A nanobody against a cyanobacterial type I secretion domain

A glycine with an aspartate close by on each side sits in an extended loop of this target, a type I secretion C-terminal target domain-containing protein from Cyanophyceae. Having no side chain, the glycine leaves its backbone open to a partner. The binder is a nanobody, with three variable loops (CDR1, CDR2 and CDR3) on a framework. All structures and binding effects here are computed estimates that only experiments could confirm.

Target sequence, possibly one domain of the protein: ADIFRYNSLVDIGDTITDFEVGIDKIDLSELLSGINYSGSNPIDDSYVKFRSLGSDTIVQIDPDGIGSARALNFIRLQNVSAILMNNPDNFIF

Starting nanobody: QVQLVESGGGLVQAGGSLRLSCAASGSISSSYTMGWYRQAPGKQREVVATSWDDGLTFYADSVKGRFTISRDNDKNTVDLQMNNLKPEDTADYYCRASRLSSRAGSYDYWGQGTQVTVSS

Numbering runs sequentially along each chain and follows no antibody scheme. The glycine is the target's Gly13. Each step substitutes one or two binder residues in the best design so far and is compared with that design.

Step 1, serine 31 to leucine in CDR1 with alanine 104 to serine in CDR3, likely makes the binder neither tighter nor looser. The old residues only graze the target, Ser31 at Thr15 and Ala104 at Thr17 and Asp18, and their replacements make no lasting contact. Both positions seem peripheral, and the starting design stays.

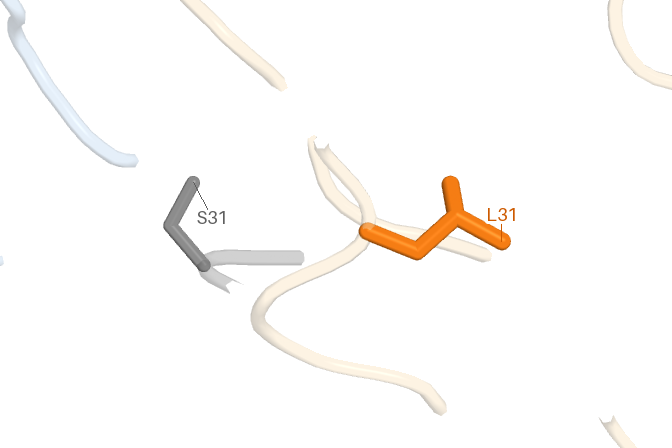
Serine 31 to leucine, with the old side chain gray and the new one orange; target residues, blue in these close-ups, are too distant to be drawn here. Here and below, any dashes link polar atoms that lie close in one sampled model; some don't hold up in repeat predictions, and the text doesn't count them.

In step 2, introducing serine 101 to leucine in CDR3 is predicted to improve binding. The serine lies against the target's Phe4 and Tyr6, with a backbone hydrogen bond to Asp14. The binder shifts, and the leucine nestles against Phe4 and Ile16 while its backbone hydrogen-bonds to the backbone of Thr15 and Thr17. A larger nonpolar side chain probably suits this greasy patch, though the shift also rearranges CDR1 and CDR2 contacts. Leu101 is carried forward.

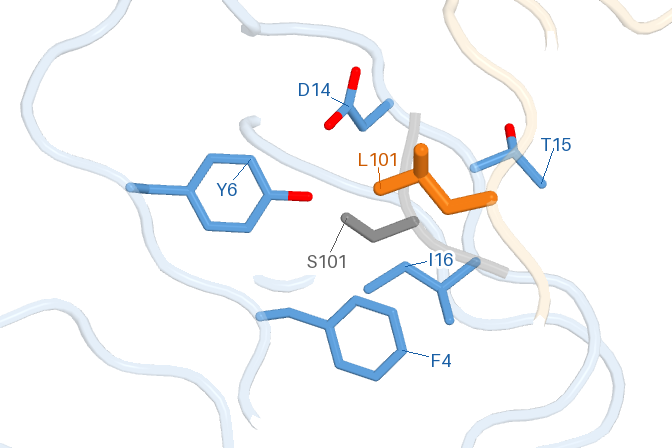
Serine 101 to leucine beside the target's Phe4, Tyr6, Asp14, Thr15 and Ile16.

Step 3 is tryptophan 52 to leucine in CDR2, and predicted affinity worsens sharply. The tryptophan spreads across the target's Gly13, Ile58, Asn73, Phe74 and Ile75, linking the loop to the neighboring strands. The variant cannot be placed reliably on the target. Leucine is hydrophobic too, but presumably too small to span this surface, and Trp52 stays.

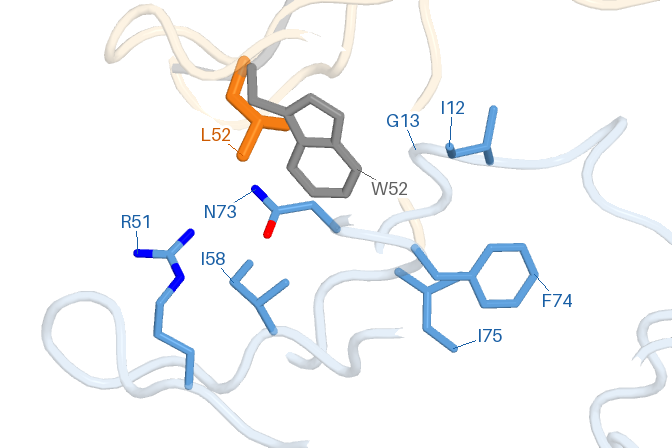
Tryptophan 52 to leucine near the target's Gly13, Ile58, Asn73, Phe74 and Ile75.

For step 4, serine 31 to tyrosine with tryptophan 52 to isoleucine, the computed verdict is strongly unfavorable. Ser31 only brushes the target's Arg76, whereas Trp52 makes the broad contact just described. No dependable binding arrangement emerges, and the pair is dropped. Given step 3, losing the tryptophan is the likelier cause, although the tyrosine is not tested alone.

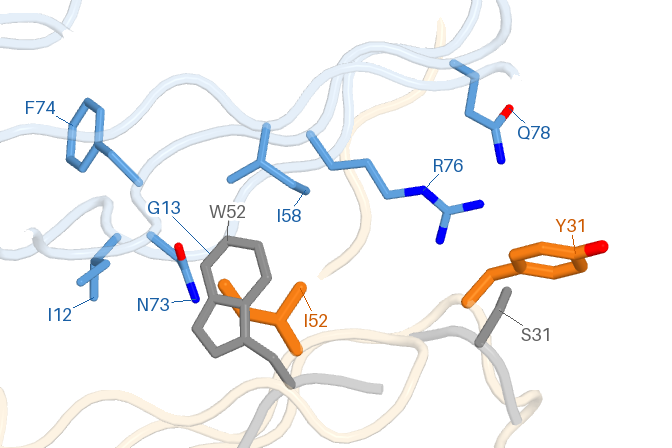
Tryptophan 52 to isoleucine and serine 31 to tyrosine, with the target's Gly13, Ile58, Phe74, Arg76 and Gln78.

Step 5, leucine 101 to serine with serine 102 to glycine in CDR3, likely makes a much looser binder. The binder shifts again. Ser101 still meets the target's Phe4, but gives up Ile16 and the backbone pairing with Thr15 and Thr17, returning to its bond with Asp14. Position 102 has only glancing contact either way. This looks like step 2 undone, perhaps compounded by glycine's flexibility, and neither substitution is kept.

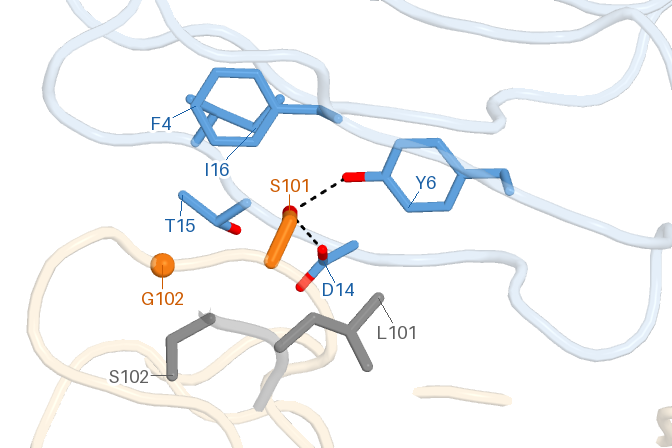
Leucine 101 to serine and serine 102 to glycine beside the target's Phe4, Tyr6, Asp14, Thr15 and Ile16.

In step 6, introducing leucine 56 to phenylalanine in CDR2 is expected to improve binding. The leucine only skims the target's Arg51 and Asn73, while the phenylalanine rests against Leu72 and Asn73. The longer reach of the ring may supply useful contact in this setting. Phe56 joins the best design so far.

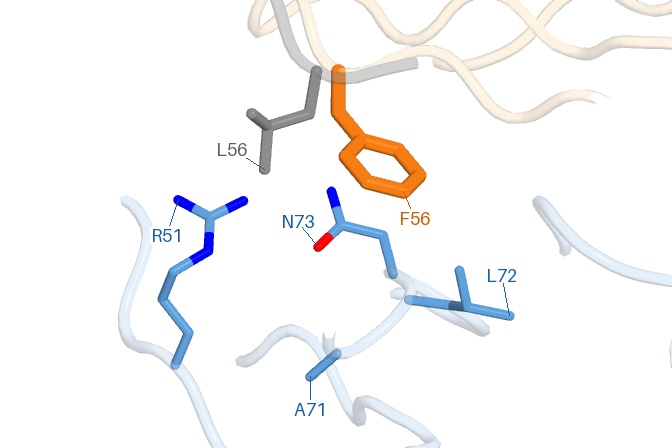
Leucine 56 to phenylalanine near the target's Arg51, Leu72 and Asn73.

Step 7 combines tyrosine 32 to tryptophan in CDR1 with arginine 99 to glutamine in CDR3, and predicted affinity falls steeply. Tyr32 lies against the target's Thr15, Arg76 and Gln78, hydrogen-bonding to Gln78. Arg99 forms salt bridges, pairings of opposite charges, with the target's Asp11 and Asp14, and its backbone bonds to that of Thr15. The variant finds no trustworthy placement and is dropped. Tryptophan lacks the hydroxyl and glutamine lacks the charge, so either could be responsible.

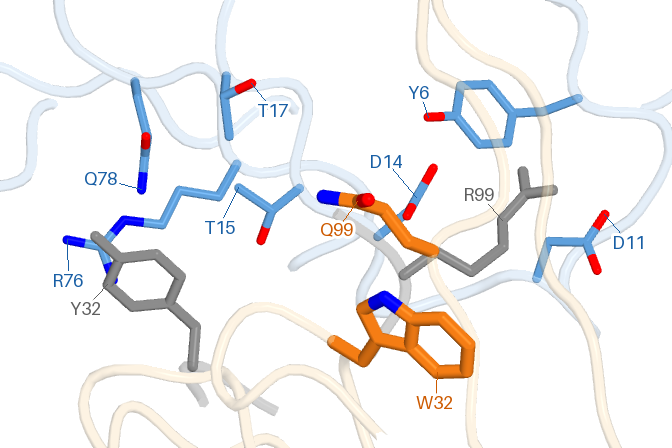
Arginine 99 to glutamine and tyrosine 32 to tryptophan, with the target's Asp11, Asp14, Thr15, Arg76 and Gln78.

For step 8, aspartate 54 to serine in CDR2 with leucine 100 to valine in CDR3, the computed verdict is favorable. Asp54 has a salt bridge to the target's Arg51 and a hydrogen bond to Asn73, whereas the serine just grazes Leu53 and Arg76. Leu100 leans on the target's Thr15, which the valine only brushes. These thinner contacts do not explain the gain, and neither substitution can be credited alone. Both are carried forward.

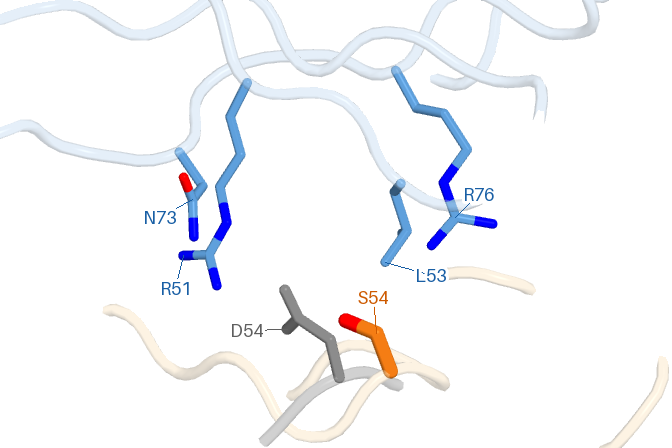
Aspartate 54 to serine near the target's Arg51, Leu53, Asn73 and Arg76.

Step 9, leucine 101 to valine with serine 102 to histidine, likely makes the binder far looser. Leu101 sits against the target's Phe4 and Ile16, and Ser102 lightly meets Thr17 and Asp18. The variant has no reliable modelled position. The shorter valine may fail to fill the patch, or the histidine may crowd the loop, and both are discarded.

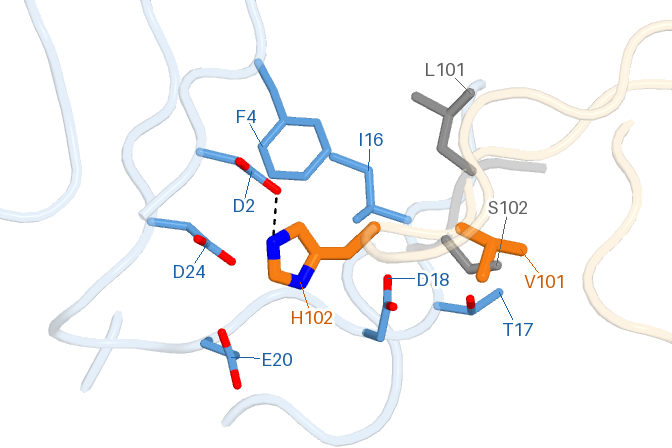
Leucine 101 to valine and serine 102 to histidine, with the target's Phe4, Ile16, Thr17 and Asp18.

In step 10, introducing phenylalanine 58 to glutamate in CDR2 is predicted to impair binding severely. The ring covers a nonpolar cluster of the target's Leu9, Ile12 and Leu72. Glutamate abandons it for Asn73, hydrogen-bonding to that residue's backbone. The new bond apparently cannot repay the lost hydrophobic contact, so Phe58 stays.

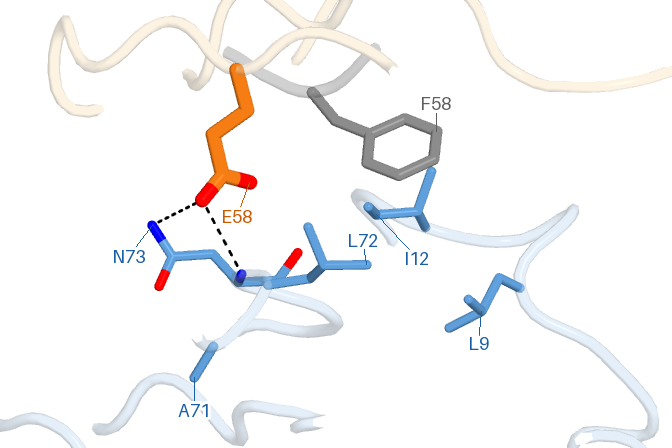
Phenylalanine 58 to glutamate beside the target's Leu9, Ile12, Leu72 and Asn73.

Step 11 is arginine 96 to lysine at the base of CDR3, and predicted affinity worsens greatly. Lysine keeps the salt bridge to the target's Asp11 but loses the hydrogen bond to the backbone of Val10. The binder's Arg99 also loses Asp11, and its Asp108 comes close to the like-charged Asp14 of the target. Charge alone seems insufficient: arginine's forked tip can donate hydrogen bonds over a wider span, which may organize this region. Arg96 stays.

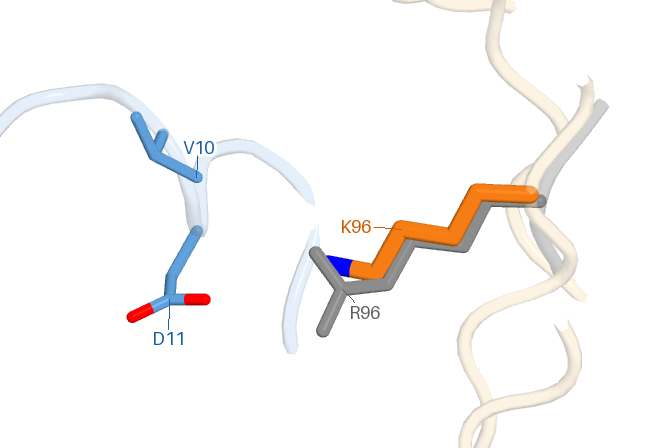
Arginine 96 to lysine beside the target's Val10 and Asp11.

For step 12, tryptophan 52 to serine, the computed verdict is strongly unfavorable. The ring that covers the target's Gly13, Asn73, Phe74 and Ile75 gives way to a small polar group, and no credible complex results. As with leucine and isoleucine, the missing broad, flat surface is the probable cause. Trp52 is retained.

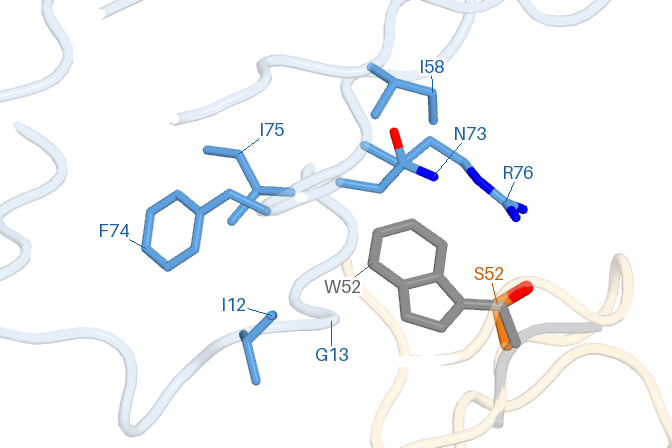
Tryptophan 52 to serine near the target's Gly13, Asn73, Phe74 and Ile75.

Step 13, phenylalanine 56 to asparagine in CDR2 with serine 98 to glycine in CDR3, likely makes a tighter binder. Phe56, which left the target's Leu72 in step 8, lies against Arg51 and Asn73, and the asparagine only skims Asn73. The glycine lightens position 98's contact with the target's Gly13. Elsewhere the binder's Tyr32 regains the target's Arg76 and its Lys64 moves away from the like-charged Arg70, but its Asp53 loses a salt bridge to Arg76. The contacts offer no clear explanation, though position 56 evidently can do without a ring. Both substitutions are carried forward.

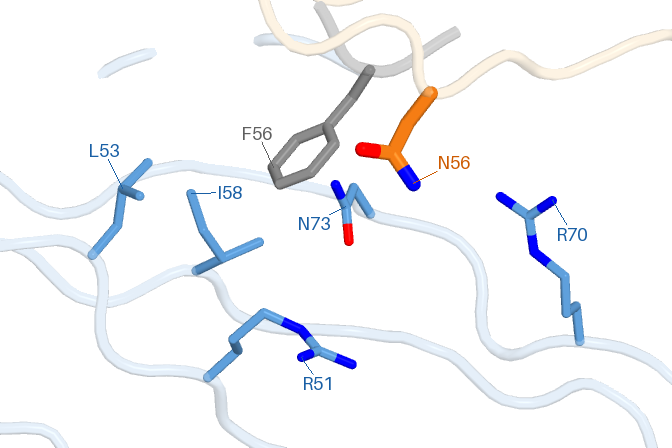
Phenylalanine 56 to asparagine near the target's Arg51, Leu53, Arg70 and Asn73.

In step 14, introducing phenylalanine 58 to tyrosine has essentially no predicted effect on binding. Tyrosine covers the same target residues, Leu9, Ile12 and Leu72. Set beside the glutamate result, this suggests that the ring does the work and an added hydroxyl is tolerated. The best design so far keeps Phe58.

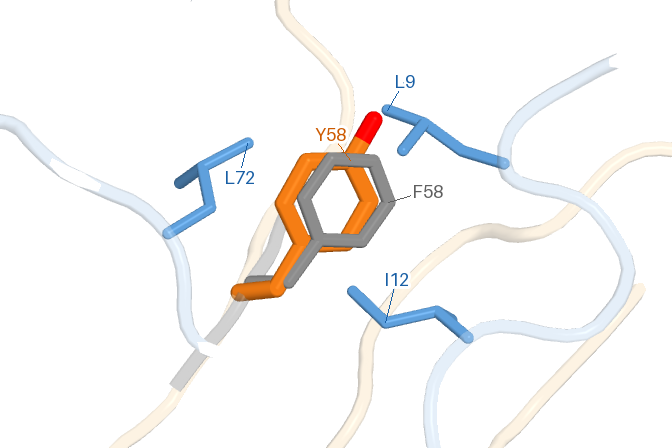
Phenylalanine 58 to tyrosine beside the target's Leu9, Ile12 and Leu72.

Step 15 combines arginine 99 to aspartate with leucine 101 to glutamine, and predicted affinity drops sharply. The variant cannot be positioned with any assurance and is set aside. Aspartate would bring negative charge to the target's Asp11 and Asp14, and glutamine a polar group to its Phe4 and Ile16. Either mismatch could account for the loss.

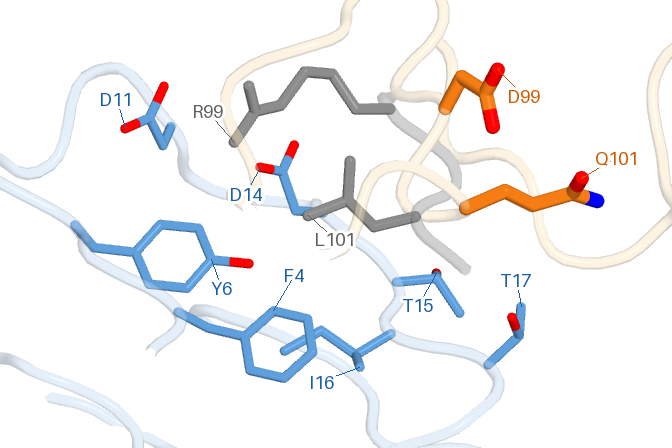
Leucine 101 to glutamine and arginine 99 to aspartate, with the target's Phe4, Asp11, Asp14 and Ile16.

For step 16, leucine 101 to lysine with arginine 103 to asparagine in CDR3, the computed verdict is strongly unfavorable. Lysine preserves the backbone pairing with the target's Thr15 and Thr17, but leaves Phe4 and Ile16 for a salt bridge with Asp14. Arg103 forms salt bridges with the target's Asp2, Asp18, Glu20 and Asp24, whereas neutral asparagine manages only hydrogen bonds to Asp2 and Asp18. Lost nonpolar contact and lost charge pairing may both contribute, and neither substitution is kept.

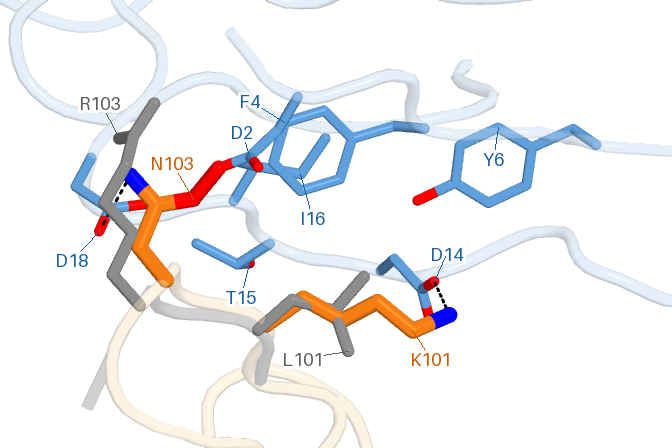
Leucine 101 to lysine and arginine 103 to asparagine, with the target's Asp2, Phe4, Asp14, Ile16 and Asp18.

Step 17, threonine 33 to valine in CDR1, likely makes a looser binder. In the best design so far, Thr33 touches the target's Gly13 and hydrogen-bonds to its backbone. Valine has nearly the same shape and keeps the touch, but has a methyl in place of the hydroxyl. The missing bond is the probable cost, and Thr33 stays.

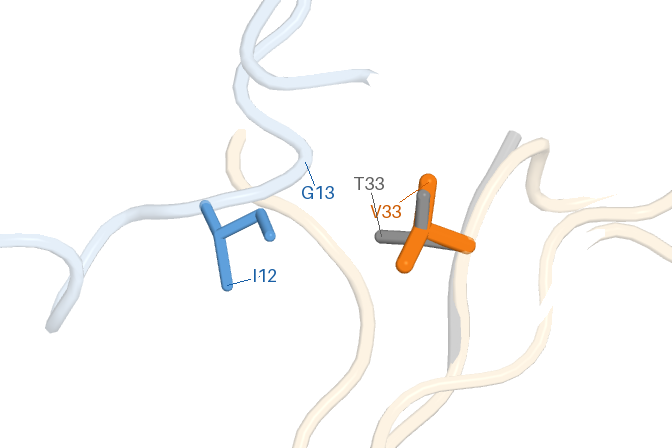
Threonine 33 to valine beside the target's Ile12 and Gly13.

The best design overall comes from step 13. It differs from the start by carrying Ser54, Asn56, Gly98, Val100 and Leu101. It is predicted to bind far better than the starting nanobody, and its interface is modelled with confidence.

Final nanobody: QVQLVESGGGLVQAGGSLRLSCAASGSISSSYTMGWYRQAPGKQREVVATSWDSGNTFYADSVKGRFTISRDNDKNTVDLQMNNLKPEDTADYYCRAGRVLSRAGSYDYWGQGTQVTVSS

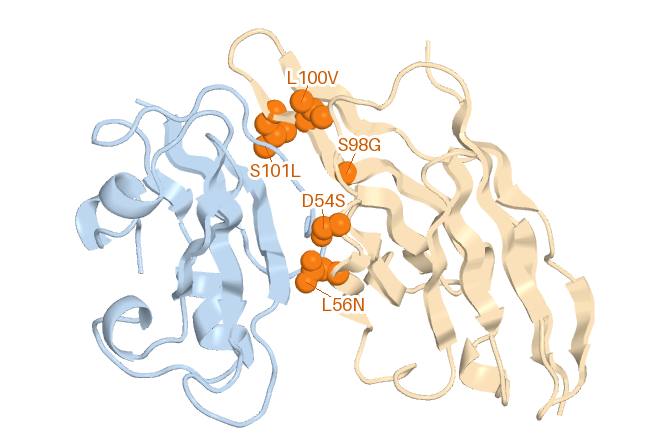
The whole final complex, with the target pale blue, the binder pale orange and the side chains that differ from the start as orange spheres.

The predictions favor a binder that answers each part of this site with its own chemistry. On the nonpolar surfaces, they favor tryptophan at binder position 52 across the target's Gly13 and Asn73 to Ile75, phenylalanine or tyrosine at 58 over Leu9, Ile12 and Leu72, and leucine at 101 against Phe4 and Ile16, where the binder's backbone also pairs with Thr15 and Thr17.

For the target's acidic residues, they favor binder arginines: Arg96 at Asp11, Arg99 at Asp11 and Asp14, and Arg103 among Asp2, Asp18, Glu20 and Asp24. Only Arg96 is tested alone. Hydroxyls complete the interface, with the binder's Thr33 bonding to the backbone of Gly13, its Tyr32 to Gln78, and its untested framework Tyr37 to the backbone of Val10.

The predictions argue against shrinking the binder's Trp52, putting an acid at 58, using lysine at 96 or removing the hydroxyl at 33. With less certainty, since the evidence comes from paired substitutions, they also discourage giving up Leu101 or the positive charges at 99 and 103. Binder positions 54, 56, 98 and 100 accept smaller side chains in the combinations tried, so extra contact there is not necessarily a gain.